Engineer: The target is a cobaltochelatase subunit from unclassified Candidatus Accumulibacter: MQPATVVGLQQWAAHVTLDERVLAYAVAIVRASRDTPGLASGAGPRGPIALVRAARARALIGGRGFATPDDVKAVALPALRHRVTPTAEAEIEGLTADELLHSLLERVPAPRL

The starting antibody Fv, with heavy (HC) and light (LC) chains each numbered sequentially, is: VH: QVQLTESGPGLVAPSQSLSITCTVSGFSLTSYSVHWVRQPPGKGLEWLVVIWSDGTTHYNSALKSRLSISKDNSKSQVFLKMNSLQTDDTAMYYCARQSAMDYWGQGTTLTVSS VL: DIELTQSPATLSVTPGDSVSLSCRASQSVYDKLHWYQQKSHESPRLLIKYADELESGIPSRFSGSGSGTDFTLSINSVETEDFGMYFCQQSIRRPVTFGGGTKLEIK

Predicted starting complex, target first:
């Protein structure tokens, strides 16, 4: 994908509607990453921005003008896997960021729209 | 209403393959993981495999060489295949939603017998 | 693999008694420990998730406690519909594992 095409998609994705409850869900996931046993550090303040951007892009690719909680959940692992760090204990035990993220995503309730 | 329903062949001969389908309703396979768990008659529960919402899979390593899982998100179906069946694969097979398995199907019985 | 050891294997009680069921993990599962009830010829039913969170629709006489390696399911004032098998399950590590179960039966 060429750079100009990527910029164009990002500009169109910015117009994808985001309900305040969907934004709150993205924030809740990131906050949970900072309070999950097994993670030494969670995603920082830019984590919700990354989630929202990816969710809007997913909605756009799916032909929709609005992002859903499903869009946020679907992009959470790729958006956050490099923004969290397992504890030393978890790493010694062989736990990965993906395993810990799968677990926390199942625990954070998705809003109903 | 969240619901999971397993369907399978019932009786299969040794060395053949099992194909079981989990049909779900009331939730999206793009938002929830689905697990397969089996229970031999009168015995405990054995986890087989998970397919995550993003399509990533993880298998019980003791069975990995014989198992495969896939799904069709648009049909709300998860598919389990198990090869090289033996009599000790006789069990009730369940699909369940999430790792804290909040919803279970009713189960489908598999009997492996000559 | 994480082994979950449930005790006792069988617990005989009279309705109205309060009971505690134990689940011990061979290594820490943090709070990723869940409890299920299974009656004869039925699918398991989730009671408690993440050690101490009561699942929606489950009576408040059920409660869970513990973290790390030692976990307890408590039933305050057992009712006749509570008799059956109880399993614990961990979800922190692959393979996901279940305990061997505790049978709660009428005395």
């Amino acid at each position: 994908m060429q750079p100009a095409t990527v910029v164009g998609l990002q500009q169109w994705a910015a117009h994808v509607t985001l309900d305040e409850r969907v934004l709150a869900y993205a924030v809740a996931i990131v906050r949970a990453s900072r309070d999950t046993p097994g993670l030494a550090s969670g995603a920082g303040p830019r984590g919700p921005i990354a989630l929202v951007r990816a969710a809007r892009a997913r909605a756009l690719i799916g032909g929709r003008g609005f992002a859903t909680p499903d869009d946020v959940k679907a992009v959470a692992l790729p958006a956050l896997r490099h923004r969290v760090t397992p504890t030393a204990e978890a790493e010694i035990e062989g736990l990965t960021a993906d395993e810990l993220l799968h677990s926390l995503l199942e625990r954070v309730p998705a809003p109903r729209l | 209403q969240v619901q999971l329903t397993e369907s399978g062949p019932g009786l299969v001969a040794p060395s053949q393959s099992l194909s079981i389908t989990c049909t779900v309703s009331g939730f999206s396979l793009t938002s929830y993981s689905v697990h397969w768990v089996r229970q031999p008659p009168g015995k405990g529960l054995e986890w087989l495999v998970v397919i995550w919402s993003d399509g990533t899979t993880h298998y019980n390593s003791a069975l990995k060489s014989r198992l495969s899982i896939s799904k069709d998100n648009s049909k709300s179906q998860v598919f389990l295949k198990m090869n090289s069946l033996q009599t000790d694969d006789t069990a009730m097979y369940y699909c369940a939603r999430q790792s804290a398995m909040d919803y279970w199907g009713q189960g489908t019985t598999l009997t492996v017998s000559s | 693999d994480i082994e979950l050891t449930q005790s006792p294997a069988t617990l005989s009680v009279t309705p109205g008694d309060s009971v505690s069921l134990s689940c011990r993990a061979s290594q820490s599962v943090y709070d990723k420990l869940h409890w299920y009830q299974q009656k004869s010829h039925e699918s398991p039913r989730l009671l408690i998730k993440y050690a101490d969170e009561l699942e929606s629709g489950i009576p408040s006489r059920f409660s869970g406690s513990g973290s790390g390696t030692d976990f307890t399911l408590s039933i305050n004032s057992v009712e006749t519909e509570d008799f059956g098998m109880y399993f614990c399950q961990q979800s922190i590590r692959r393979p996901v594992t279940f305990g061997g179960g505790t049978k709660l039966e009428i005395k």

Analyst: Every structure and binding effect we discuss is predicted by computation rather than measured.

Engineer: What happens with W to H at HC position 52?

Analyst: HC W52, in CDR-H2, rests against target H102 and E106. Predicted binding is reduced. The candidate has no reliable placement, but the smaller histidine ring probably covers that stretch of helix less well.

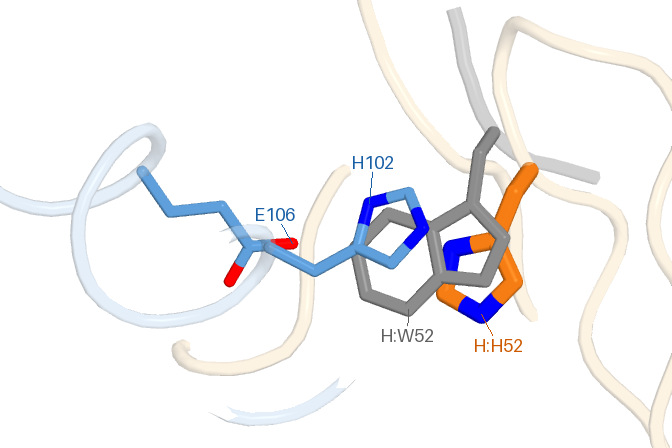
W to H at HC position 52, with the old side chain gray, the new one orange and target H102 and E106 blue. Here and below, any dashes link polar atoms that lie close in one sampled model; the discussion ignores those that don't recur across predictions.

Engineer: And E to Y at LC position 53?

Analyst: LC E53, in CDR-L2, forms a salt bridge with target R107. Computed binding goes down sharply, and no dependable complex emerges. Tyrosine is neutral, so losing the charge pair is a likely cause.

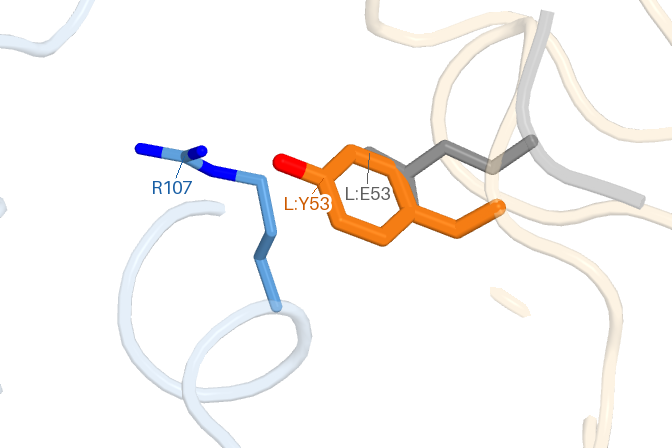
E to Y at LC position 53, beside target R107.

Engineer: How about S to A at HC position 28 with Y to F at LC position 50?

Analyst: HC S28, in CDR-H1, grazes target D70, while LC Y50, in CDR-L2, lies against target R107. This candidate underperforms in silico, and its contacts are uncertain. Each mutation removes a hydroxyl, and either loss could be responsible.

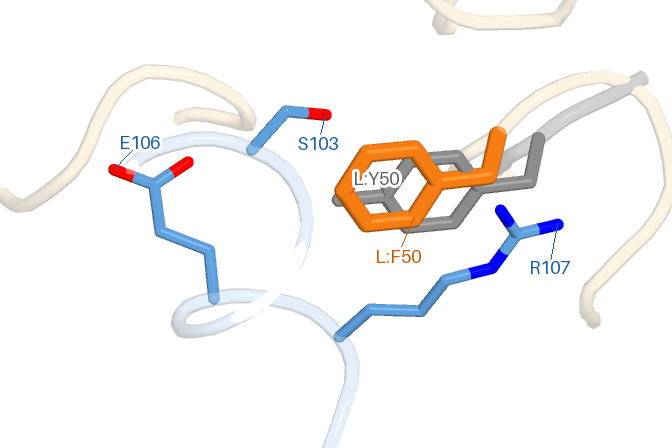
Y to F at LC position 50, with target S103, E106 and R107.

Engineer: What about Q to E at HC position 98 with E to Q at LC position 53?

Analyst: HC Q98, in CDR-H3, sits against target E106, and LC E53 pairs with target R107. The combination is computed to be strongly unfavorable. There is no trustworthy geometry, but it plausibly puts one acid beside another while also giving up a salt bridge.

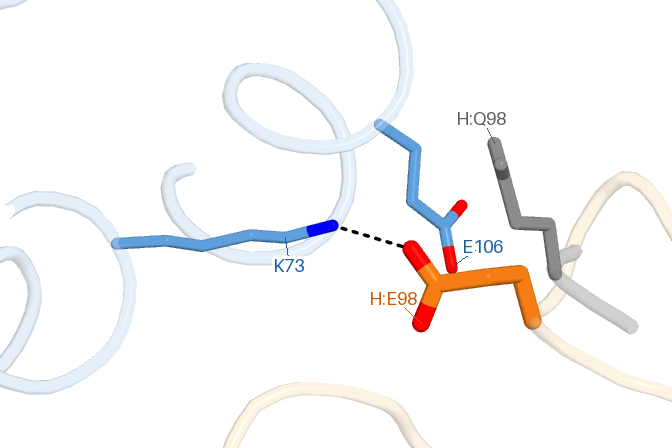
Q to E at HC position 98, with target K73 and E106.

Engineer: Suppose the LC takes Y to I at position 30 and Y to F at position 50.

Analyst: LC Y30, in CDR-L1, covers the target loop at P37 and G38, and LC Y50 meets target R107. Predicted binding is greatly reduced, with no settled arrangement. Branched isoleucine may fit that loop less well than a flat ring, though neither mutation is tested alone.

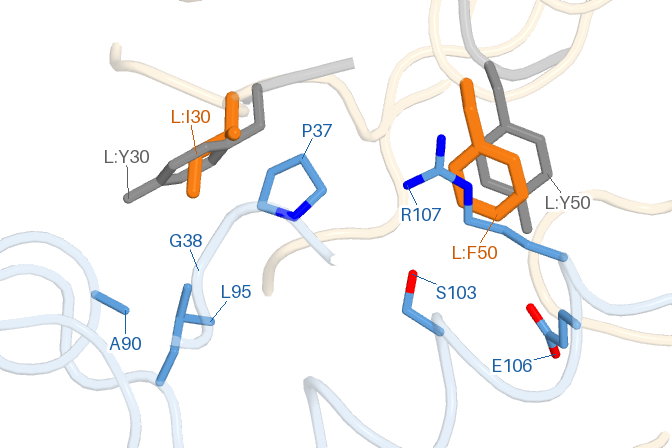
Y to I at LC position 30 and Y to F at LC position 50, with target P37, G38, A90, L95, S103, E106 and R107.

Engineer: And Q to E at HC position 98 with I to V at LC position 92?

Analyst: HC Q98 contacts target E106, and LC I92, in CDR-L3, leans on target L95. The pair is expected to hurt badly, and the model cannot place it with confidence. Both candidates with HC E98 fare poorly, which fits repulsion from target E106, but trimming a hydrophobic contact may also contribute.

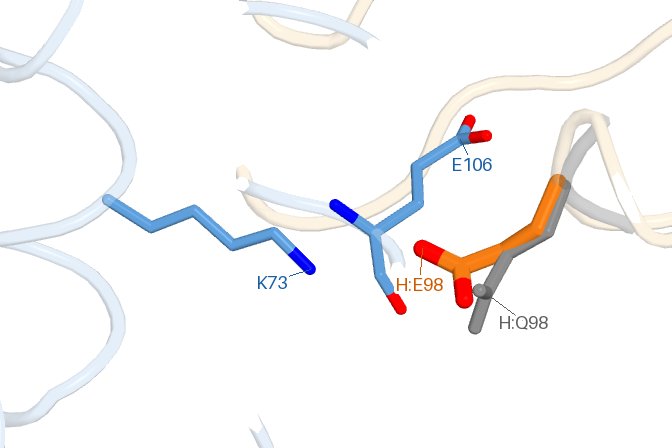
Q to E at HC position 98, overlaid on the earlier design's pose, with target K73 and E106.

Engineer: What does K to V at LC position 32 do?

Analyst: LC K32, in CDR-L1, holds its positive charge near target R107. Predicted binding is improved, and this candidate replaces the starting sequence as the working design. Valine makes no consistent target contact, so the gain probably comes from relieving repulsion.

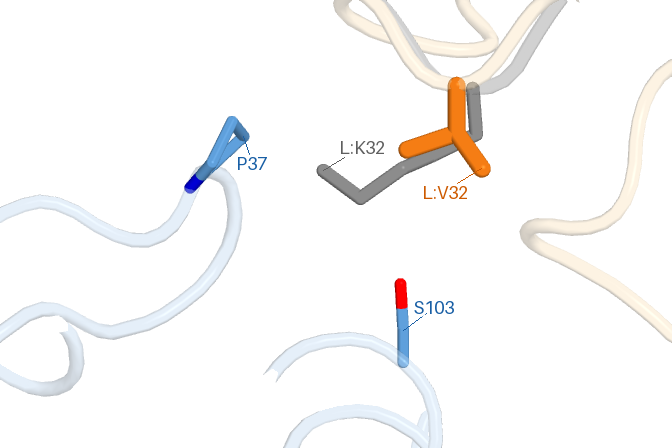
K to V at LC position 32, with target P37 and S103.

Engineer: What about V to N at that position?

Analyst: LC V32 has no steady partner to lose. Predicted binding is essentially unchanged, so valine stays. Asparagine adds a hydrogen bond to target S103, which may only repay the cost of taking both polar groups out of water.

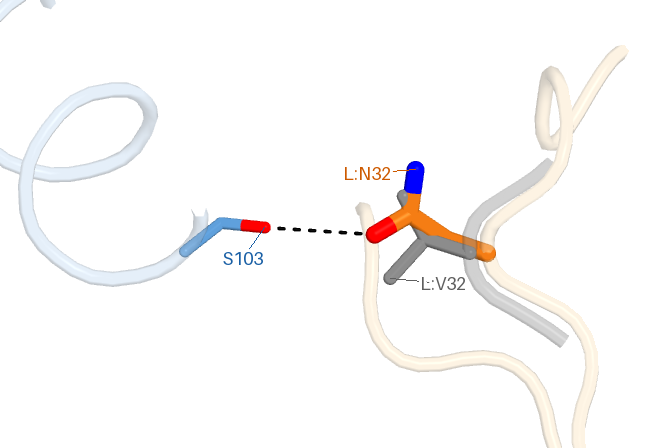
V to N at LC position 32, beside target S103.

Engineer: And S to D at HC position 31?

Analyst: HC S31, in CDR-H1, hydrogen bonds to target D70 and, through its backbone, to target K73. Computed binding goes down. The backbone bond survives, but aspartate presses a negative charge against target D70, probably turning a favorable contact into a repulsive one.

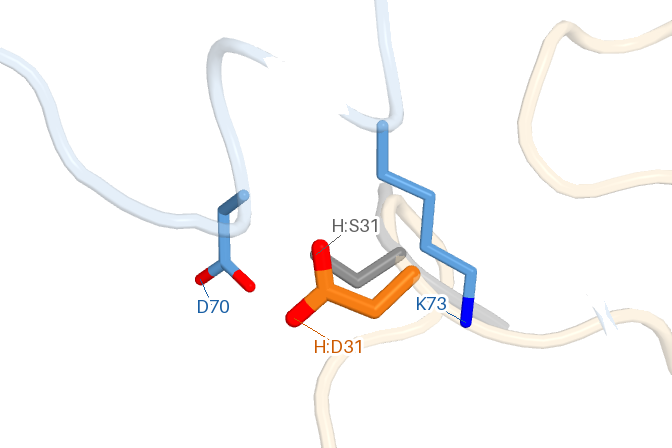
S to D at HC position 31, with target D70 and K73.

Engineer: How does D to S at HC position 54 fare with V to D at LC position 32?

Analyst: HC D54, in CDR-H2, brushes target L77 and H102, while LC V32 has no regular contact. The candidate underperforms severely in silico and yields no reliable structure. An acid near target R107 might seem attractive, so the contacts leave this unexplained, and either mutation could be at fault.

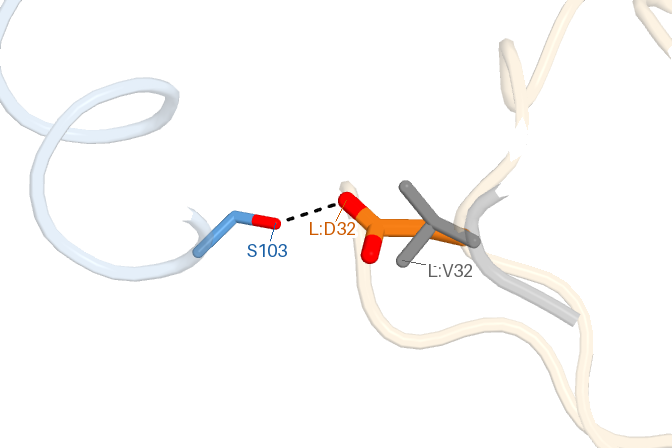
V to D at LC position 32, beside target S103.

Engineer: What happens with R to L at LC position 94?

Analyst: LC R94, in CDR-L3, lies along target E99 and forms a salt bridge with it. The mutation is computed to be highly unfavorable. Where leucine ends up is uncertain, but a purely hydrophobic side chain is probably a poor neighbor for that carboxylate.

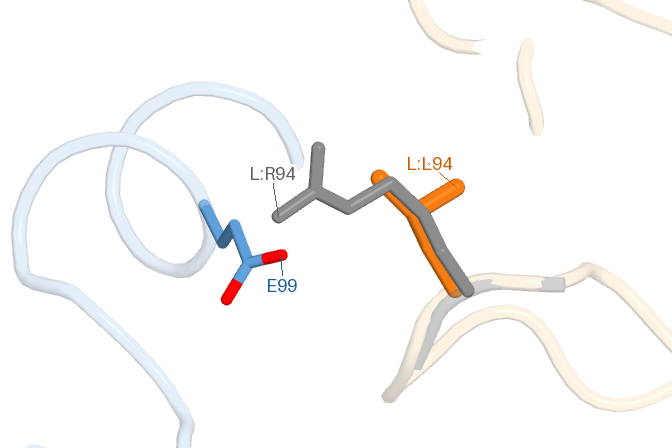
R to L at LC position 94, overlaid on the earlier design's pose, with target E99.

Engineer: And R to Q at LC position 94 with V to F at LC position 96?

Analyst: LC R94 has that salt bridge to target E99, while LC V96, also in CDR-L3, has no consistent target contact. Computed binding goes up substantially, and both mutations join LC V32 in the working design.

LC Q94 only skims target E99, and LC F96 finds no steady target partner. Elsewhere, HC T30 gains a hydrogen bond to target D70, and LC Y30 reaches target L95. LC R93 stops resting on target E93 and hydrogen bonds to the backbone of target G94. The Fv may be settling differently, though neither mutation can take the credit alone. The salt bridge appears dispensable in this setting.

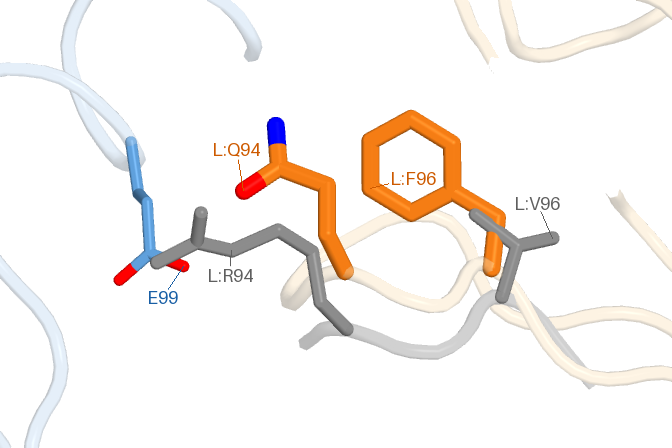
R to Q at LC position 94 and V to F at LC position 96, with target E99.

Engineer: What about T to I at HC position 56 with V to F at LC position 32?

Analyst: HC T56, in CDR-H2, lightly touches target H102, and LC V32 now just reaches target S103. The pair is expected to hurt. HC I56 settles against target H102, HC D54 gains a hydrogen bond to that histidine, and LC F32 meets target P37 and S103. However, LC Y30 loses target L95. The bulky ring may disturb CDR-L1, but the two mutations cannot be separated.

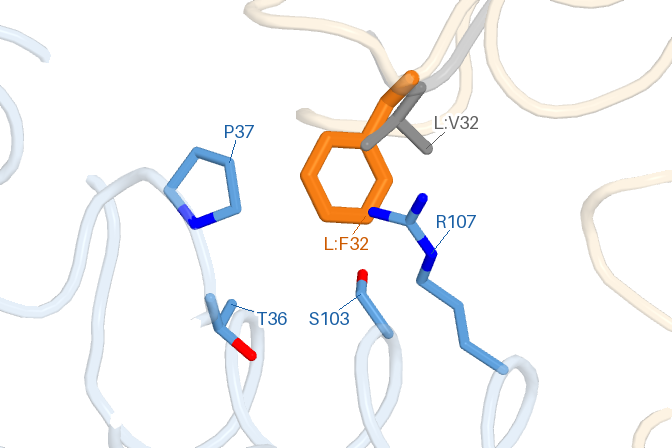
V to F at LC position 32, with target T36, P37, S103 and R107.

Engineer: And T to S at HC position 56?

Analyst: HC T56 has only that glancing contact with target H102. Predicted binding stays about the same, and threonine is kept. Serine touches the histidine just as lightly, suggesting that the methyl group contributes little.

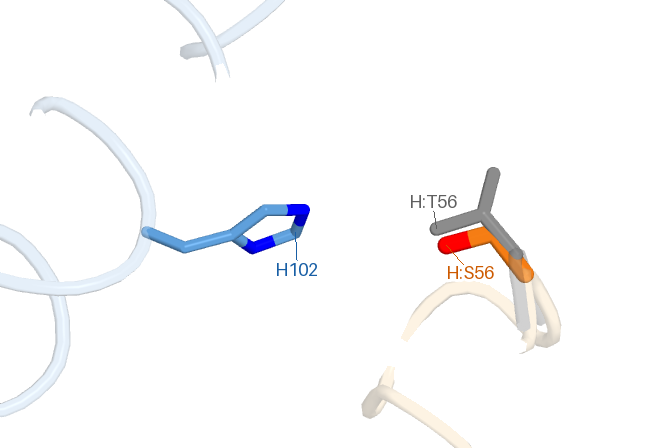
T to S at HC position 56, beside target H102.

Engineer: How about S to M at HC position 31 with D to Y at LC position 31?

Analyst: HC S31 hydrogen bonds to target D70 and K73, and LC D31, in CDR-L1, forms a salt bridge with target R107. Predicted binding is reduced. HC M31 keeps the backbone bond and spreads over target P69, D70 and K73. LC Y31 lies against target P37 and R107, hydrogen bonding to the arginine. The added packing apparently fails to repay the lost serine hydrogen bond and salt bridge.

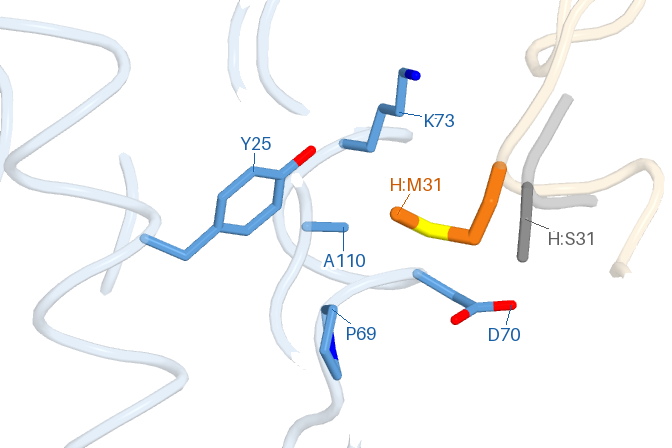
S to M at HC position 31, with target Y25, P69, D70, K73 and A110.

Engineer: Which design comes out best overall?

Analyst: The working design with three LC mutations: K to V at position 32, R to Q at position 94 and V to F at position 96. It far outperforms the start in silico, with a confidently predicted interface. Its sequence is: VH: QVQLTESGPGLVAPSQSLSITCTVSGFSLTSYSVHWVRQPPGKGLEWLVVIWSDGTTHYNSALKSRLSISKDNSKSQVFLKMNSLQTDDTAMYYCARQSAMDYWGQGTTLTVSS VL: DIELTQSPATLSVTPGDSVSLSCRASQSVYDVLHWYQQKSHESPRLLIKYADELESGIPSRFSGSGSGTDFTLSINSVETEDFGMYFCQQSIRQPFTFGGGTKLEIK

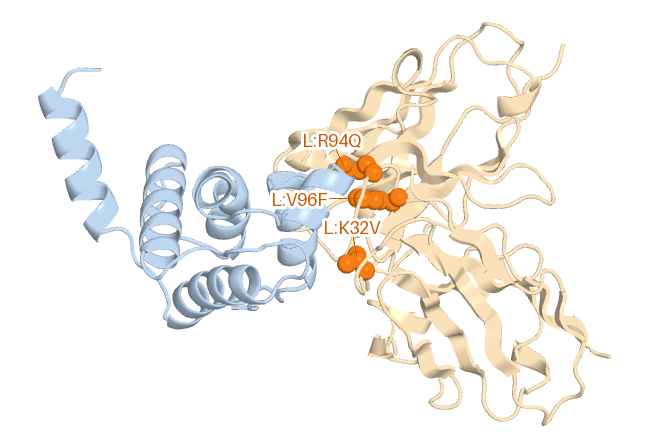
The whole final complex, with the target pale blue, the binder pale orange and side chains that differ from the start as orange spheres.

Engineer: What does this target want from a binder?

Analyst: The predictions favor an interface built around the target helix bearing E106 and R107. Target R107 takes the acids LC D31 and E53 and the ring of LC Y50. Target E106 takes hydrogen bonds from the small HC S33 and S99, with neutral HC Q98 and the broad ring of HC W52 alongside.

On one flank, the hydroxyl-bearing HC T30 and S31 suit target D70. On the other, aromatic LC Y30 covers target P37 and G38 and joins LC I92 and R93 around target L95, while LC Q27 hydrogen bonds to target E93. The predictions also favor a compact, neutral residue at LC position 32, and LC Q94 together with F96.

They argue against placing like charges beside target D70, E106 or R107, giving up the salt bridges to target R107, shrinking HC W52 or putting leucine alone at LC position 94. Extra contacts do not by themselves improve predicted binding, especially when they displace existing ones.